The starting design was a 116-residue nanobody modelled against the ricin B-type lectin domain of Hemolysin 4 from Aeromonas salmonicida.

Target sequence: RPVNLQLGGFDNRCLSAGAEHGLSAVTCDETSAAQSFIYDQYGRYVSALDTRRCLDGNNLGQLQSCRLSLGQRWEWKADSDALSNLSAHQLL

Starting binder: EVQLVESGGGLVQPGRSLTLSCAASGFTVSDYNNGWYRQAPGKQRELVAANRSGQGIYADSVKGRFTISRDNAKNSIYLQMNSLRPEDTALYYCAAYDYDDKKLYWGQGTQVTVSS

In silico complex, binder last:
């Protein structure tokens, strides 16, 4: 159920949460909690490392406190093989 | 035809800064996912910075020192490199990913050498 979030087009590079919830691109590691996210019932990617923190398409430099906003909602776009943010309308 | 042309590389001393530029033609930079890669001699090409939704995502080794940006009016992508170290020595490539054809396009690269 937890998944890694890979950058589209950039093979084997995944989002990883670090100090102060900062995000970086690192070599994908399926065993790393820092790279693990859970897709919840609200369409948000919740950090497995800190479940109060969510991926926010309007601030990809740092995980944000989870909230019910379009900026934290994501959907899969099969035509593009990529996640789309419902606020930013751009693919990850 | 998609083309990416890098410039701005050179020889610099450790601790100094450089700005790399990438002029794009054949596509609009705001419509594509963009990034910078680098490759040192004898090593695999590695991602340095990715632009997603106008925001930068960085490799751990450069976070806090490098900043990716773009200028839509000039159809160009930039990499500001501060606090350069000898290990940043590499050929730097601008890259653009097309979600429609699922191909990653590259420029020719610009050499950055950081040495005393």
């Amino acid at each position: 159920r937890p998944v890694n979030l890979q950058l589209g087009g950039f093979d084997n590079r995944c989002l990883s949460a670090g100090a102060e919830h900062g995000l970086s691109a690192v070599t994908c590691d399926e065993t790393s909690a820092a790279q693990s996210f859970i897709y919840d019932q609200y369409g948000r990617y919740v950090s497995a490392l800190d479940t109060r923190r969510c991926l926010d398409g309007n601030n990809l430099g740092q995980l944000q406190s989870c909230r019910l906003s379009l900026g934290q909602r994501w959907e899969w776009k099969a035509d593009s093989d990529a996640l789309s943010n419902l606020s930013a309308h751009q693919l990850l | 035809e998609v083309q990416l042309v890098e410039s701005g590389g050179g020889l610099v001393q450790p601790g100094r800064s450089l700005t790399l530029s990438c002029a794009a033609s054949g596509f609009t930079v705001s419509d594509y996912n963009n990034g910078w890669y680098r490759q040192a001699p004898g090593k695999q090409r590695e991602l340095v910075a990715a632009n997603r939704s106008g925001q930068g995502i960085y490799a751990d080794s450069v976070k806090g020192r490098f900043t990716i940006s773009r200028d839509n009016a000039k159809n160009s992508i930039y990499l500001q490199m501060n606090s350069l170290r000898p290990e940043d020595t590499a050929l730097y490539y601008c890259a653009a990913y097309d979600y429609d054809d699922k191909k990653l396009y590259w420029g020719q690269g610009t050499q950055v050498t950081v040495s005393s």

All structures and outcomes here were predicted by computer, and none was tested experimentally. Residues are numbered sequentially along each chain, not by an antibody scheme.

The binder gathered Tyr37, Leu47, Ala50, Arg52 and Leu104 around the target's Phe10. Its CDR2 loop also lay against target Ala25, Leu60 and Gln90, while CDR3 met target Gly8, Gly9, the stretch around Ser80, Leu91 and Leu92. Most of its hydrogen bonds went to the target's backbone. Each candidate was built from, and compared with, the best design so far, called the reference.

## Candidate 1: Lys102Asn

Modelling Lys102Asn suggested far poorer binding to the target. In CDR3, Lys102 had hydrogen-bonded to the backbone of target Asp79. Asparagine may have been too short to do the same, but the variant could not be placed reliably on the target, so the cause remained uncertain. The starting design stayed the reference.

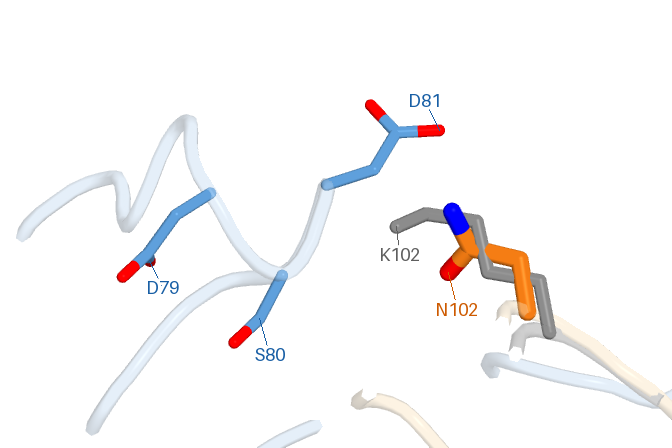
Lys102Asn beside target Asp79, Ser80 and Asp81, with the old side chain gray, the new one orange and target residues blue. These views use one predicted model apiece and draw its polar contacts as dashes; only those that persist from model to model count as bonds in the text.

## Candidate 2: Gly54Thr and Gln55Trp

For Gly54Thr with Gln55Trp, both in CDR2, the predicted binding outlook was neutral. Position 54 made no lasting contact either way. Gln55 had hydrogen-bonded to the backbone of target Gly57, Asn59 and Leu60; tryptophan bonded to that of Asn58 and rested against Asn59, Leu60 and Gly61. Its broad ring may have offset the lost bonds and lost packing by binder Ile57 and Leu104. Neither mutation was kept.

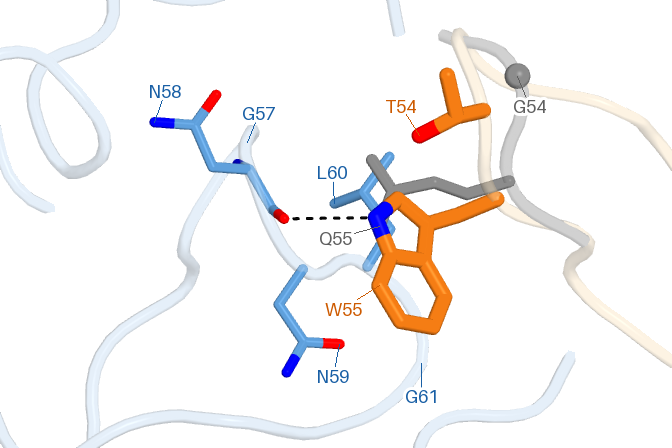
Gly54Thr and Gln55Trp with target residues Gly57 through Gly61.

## Candidate 3: Ala50Ile

The Ala50Ile variant lost a great deal of predicted affinity and was set aside. The methyl group of Ala50, in CDR2, had touched target Phe10. Isoleucine gave no dependable model of the complex, perhaps because its branched side chain crowded the space that ring needed.

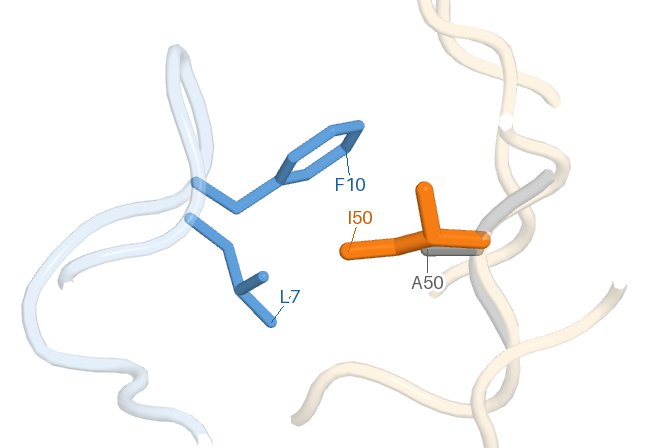
Ala50Ile near target Leu7 and Phe10.

## Candidate 4: Ser53Phe and Ala59Thr

With Ser53Phe and Ala59Thr in CDR2, the binder was predicted to bind better. Ser53 had contacted only target Gln90, partly through a backbone hydrogen bond. Phenylalanine lacked that bond but nestled among target Gly57, Leu60, Trp74, Asn85, Ala88, Gln90, Leu91 and Leu92, a largely nonpolar pocket suited to an aromatic ring. Binder Arg52 also gained a bond to the backbone of target Leu92.

Position 59 only grazed the target before and after. The ring therefore seemed the likelier contributor, although this pair could not separate the two effects. Both mutations entered the reference.

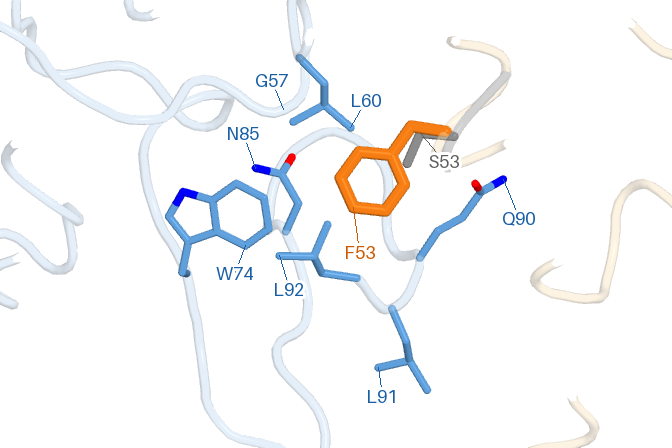
Ser53Phe among target Gly57, Leu60, Trp74, Asn85, Gln90, Leu91 and Leu92.

## Candidate 5: Tyr99Phe

Following Tyr99Phe, computed affinity increased over the reference. This CDR3 ring still lay against target Ser80, Ala82 and Leu91, but gave up its contact with Gly8 and its hydrogen bond to the Leu92 backbone. Meanwhile, binder Asn33 gained a bond to the backbone of target Gly8. A buried hydroxyl must shed water, and this one may not have repaid that cost. Phe99 was carried forward.

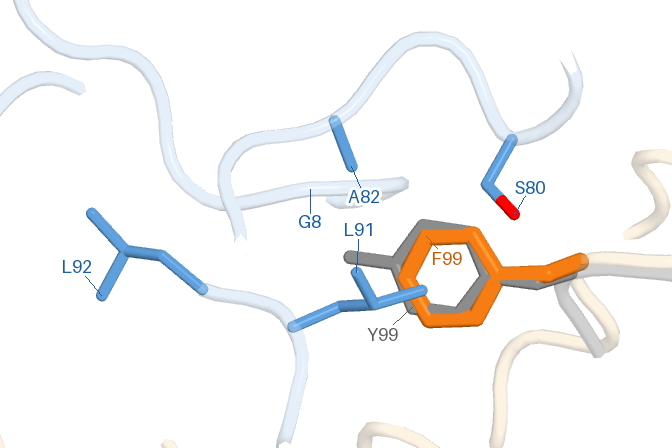
Tyr99Phe with target Gly8, Ser80, Ala82, Leu91 and Leu92.

## Candidate 6: Arg52Phe and Gln55Asp

In the presence of Arg52Phe and Gln55Asp, modelled binding appeared greatly diminished. Arg52 had bonded to the target backbone at Gly8 and Leu92, and Gln55 at Gly57 and Leu60. Neither new side chain normally donates hydrogen bonds, which may have mattered. No trustworthy complex emerged, and the loss could not be assigned to either mutation. Both were dropped.

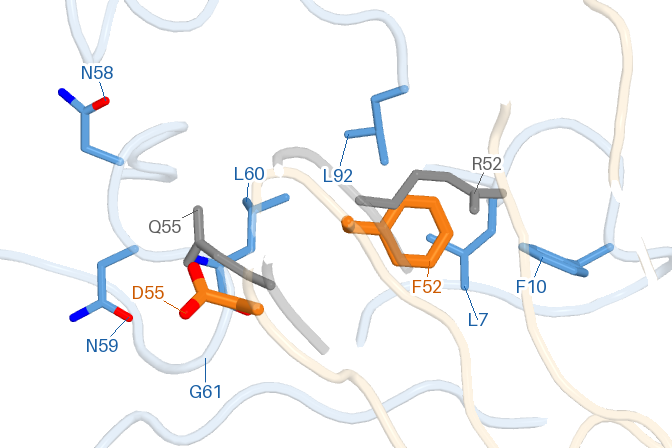
Arg52Phe and Gln55Asp near target Leu7, Phe10, Asn59, Leu60 and Leu92.

## Candidate 7: Gln55Thr

Modelling Gln55Thr suggested poorer binding. Threonine still touched target Leu60 but made neither of glutamine's hydrogen bonds, and binder Ile57 lost its own contact with that leucine. The shorter side chain probably could not reach the target backbone, and Gln55 stayed.

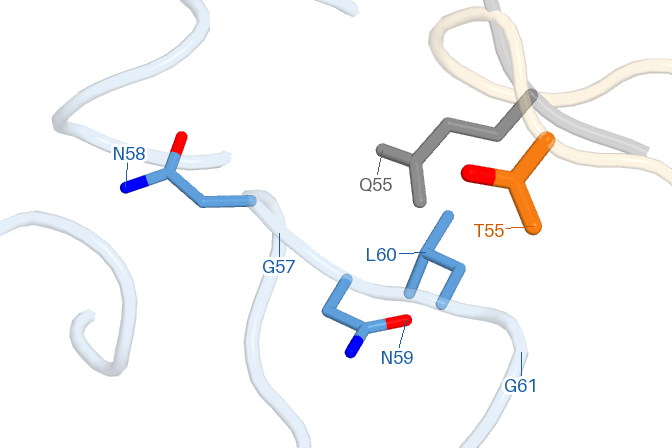
Gln55Thr beside the target loop from Gly57 to Gly61.

## Candidate 8: Phe53Leu

The predicted binding outlook for Phe53Leu was negative. Leucine retained contact with target Gly57, Leu60, Trp74, Asn85 and Gln90 but not Ala88, Leu91 or Leu92. Although hydrophobic, it apparently filled the pocket less fully, and a new contact between binder Ile57 and target Leu7 did not compensate. The reference was unchanged.

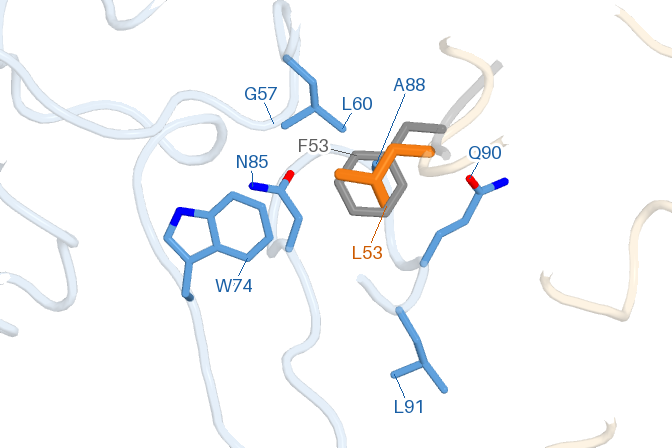
Phe53Leu among target Gly57, Leu60, Trp74, Asn85, Ala88, Gln90 and Leu91.

## Candidate 9: Phe53Gly and Gln55Ser

The variant combining Phe53Gly and Gln55Ser lost much of its computed affinity. Glycine offered only a backbone hydrogen bond to target Gln90 in place of the ring's packing, while serine kept the bond to target Leu60 but not Gly57. Binder Leu104 also slipped off target Phe10. Weakening two neighbouring CDR2 contacts plausibly explained the drop, and neither mutation was retained.

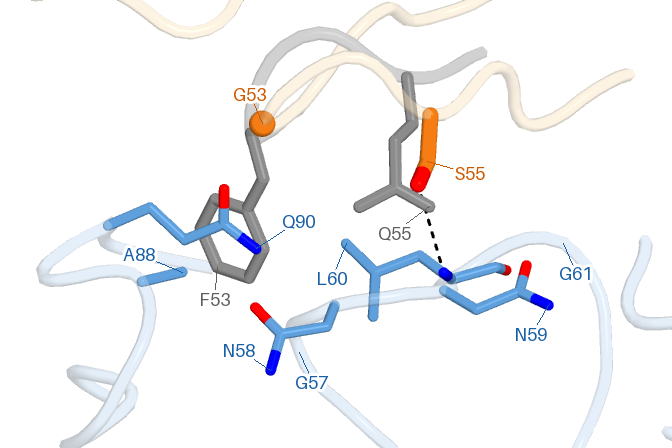
Phe53Gly and Gln55Ser with target Gly57 through Gly61, Ala88 and Gln90.

## Candidate 10: Ala50Arg and Tyr58Lys

With Ala50Arg and Tyr58Lys, the binder was expected to bind far worse, and the pair was discarded. Ala50 had sat against target Phe10, where a long, charged arginine would probably fit badly. Tyr58, also in CDR2, had bonded backbone to backbone with target Ala25, something lysine could in principle preserve. Without a reliable placement, however, neither mutation could be singled out.

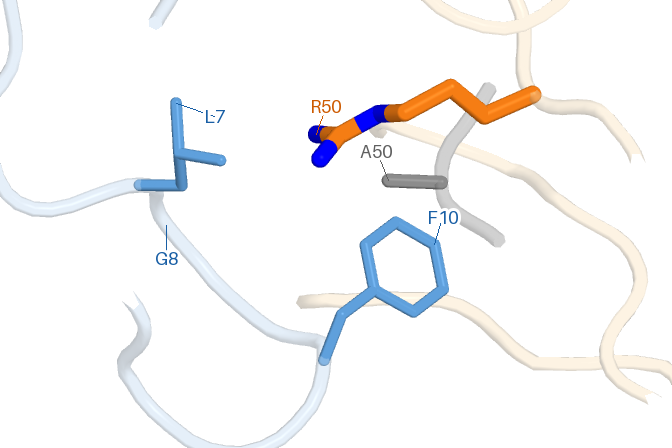
Ala50Arg near target Leu7, Gly8 and Phe10.

## Candidate 11: Gln55Asn

Following Gln55Asn, predicted affinity decreased sharply. Asparagine, the same amide on a chain one carbon shorter, held the backbone bond to target Leu60 but missed Gly57. Binder Asn33 also lost its bond to target Gly8. Reach again seemed important, though the contacts did not clearly explain why asparagine fared worse than threonine. Gln55 remained.

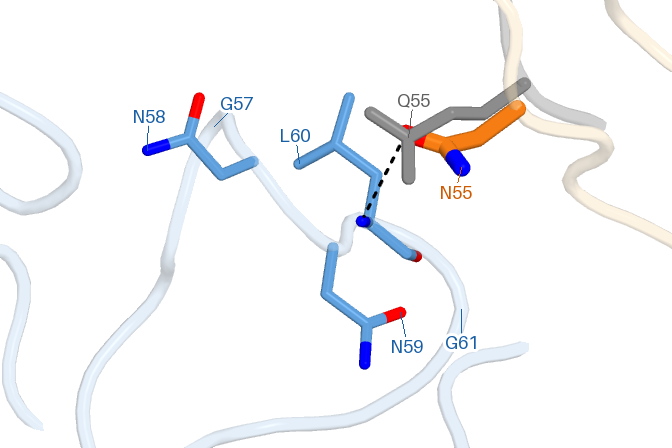
Gln55Asn alongside target Gly57, Asn58, Asn59, Leu60 and Gly61.

## Candidate 12: Phe53Gly

With Phe53Gly alone, modelled binding appeared diminished. Glycine vacated the pocket and merely brushed target Gln90. Binder Gln55 gained a bond to the backbone of target Asn59, while binder Asn33 lost its bond to target Gly8. The decline was milder than in candidate 9, implying that Gln55Ser had added to the damage there. Phe53 was retained.

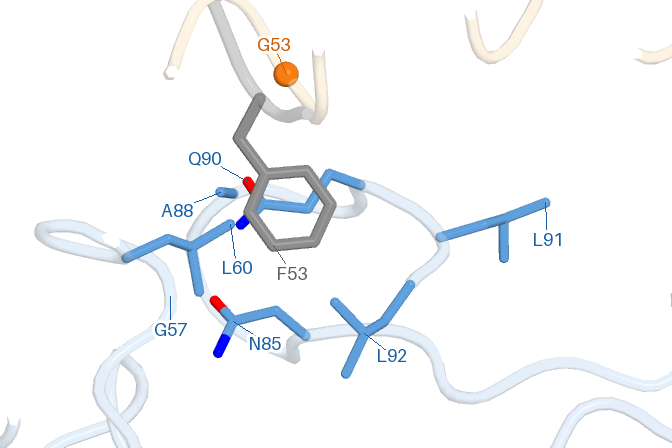
Phe53Gly with target Gly57, Leu60, Asn85, Ala88 and Gln90 through Leu92.

## Candidate 13: Arg52Gln

Modelling Arg52Gln suggested much poorer binding. Arginine had both hydrogen-bonded to the target backbone and pressed against target Phe10 and Leu92, whereas glutamine made only glancing contacts. Binder Leu104 lost touch with Phe10 too. New packing by binder Ile57 and Phe99 apparently could not replace these interactions, and the reference stood.

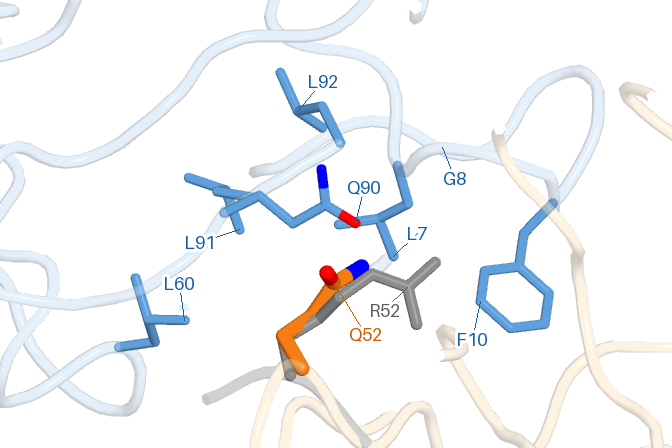
Arg52Gln among target Leu7, Gly8, Phe10, Leu60, Leu91 and Leu92.

## Candidate 14: Arg52Leu

For Arg52Leu, the computed binding outlook was strongly negative. Leucine leaned on target Leu7, but its side chain could form no hydrogen bonds, and binder Leu104 again left target Phe10. Since neither a shorter polar residue nor a nonpolar one sufficed, the site seemed to need arginine's combination of length and hydrogen-bond donors. Arg52 stayed.

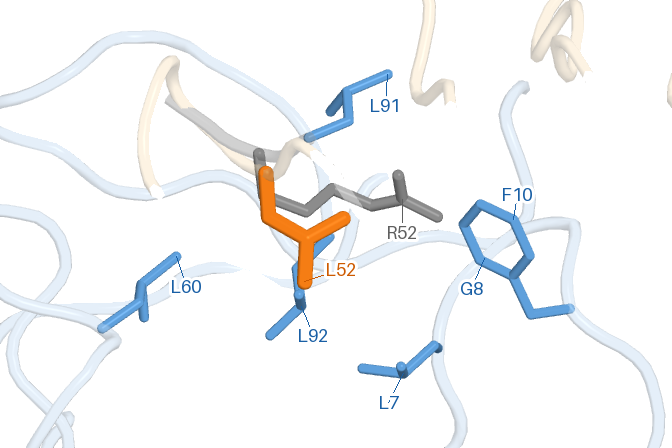
Arg52Leu beside target Leu7, Gly8, Phe10, Leu60, Leu91 and Leu92.

## Candidate 15: Asn34Met

The Asn34Met variant gained predicted affinity and became the reference. Both residues at this CDR1 position only skimmed target Phe10, so the contacts did not explain the gain. Methionine might have offered a less polar setting for the ring or improved packing within the binder.

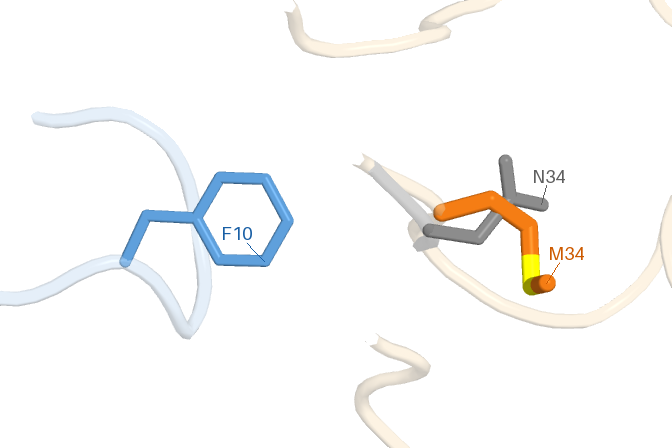
Asn34Met near target Phe10.

## Candidate 16: Asn33Ala and Phe53Gly

With Asn33Ala and Phe53Gly, the binder was predicted to bind about as well as the reference. In CDR1, alanine gave up Asn33's bonds to the backbone of target Gly8 and Leu92 and just grazed Phe10. Glycine again emptied the pocket, while binder Gln55 added a bond to the backbone of target Asn59.

These contacts did not account for the neutral result. Phe53Gly alone had been unfavorable, so Ala33 or the newly present Met34 may have offset its cost. Neither mutation was adopted.

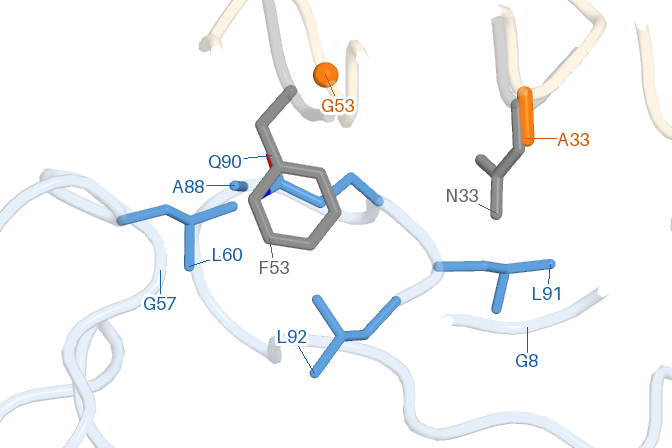
Asn33Ala and Phe53Gly with target Gly8, Gly57, Leu60, Ala88 and Gln90 through Leu92.

## What the predictions favored

The best design was candidate 15, carrying Asn34Met, Ser53Phe, Ala59Thr and Tyr99Phe. Its predicted binding was far better than the starting design's, and its interface was modelled with confidence.

Final binder: EVQLVESGGGLVQPGRSLTLSCAASGFTVSDYNMGWYRQAPGKQRELVAANRFGQGIYTDSVKGRFTISRDNAKNSIYLQMNSLRPEDTALYYCAAYDFDDKKLYWGQGTQVTVSS

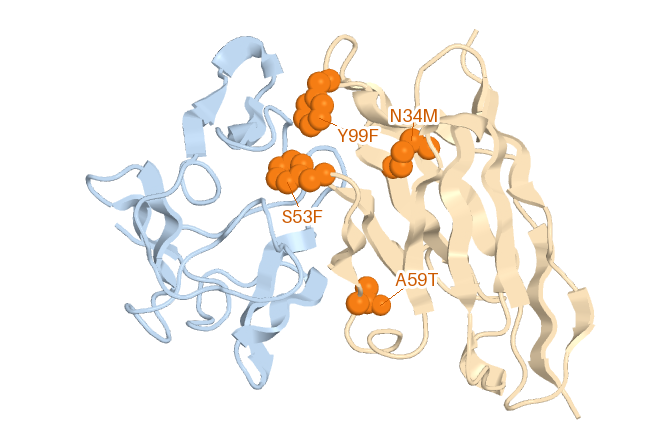
The whole final complex, with the target pale blue, the binder pale orange and side chains that differ from the start as orange spheres.

Against this target, the predictions favored nonpolar packing combined with long side chains that reached exposed backbone. On the binder, that meant arginine at 52, glutamine at 55 and lysine at 102, although tryptophan at 55 was tolerated alongside Thr54. Phenylalanine was preferred to tyrosine at 99, and to leucine or glycine at 53, though the ring at 53 was dispensable in a design with Ala33 and Met34. Around target Phe10, the best arrangement kept binder Ala50 small, with Tyr37, Leu47 and Leu104 against the ring and methionine nearby at 34.

The predictions argued against adding bulk at binder position 50, replacing Arg52, or shortening the side chains at 55 and 102, even when the substitute was chemically similar.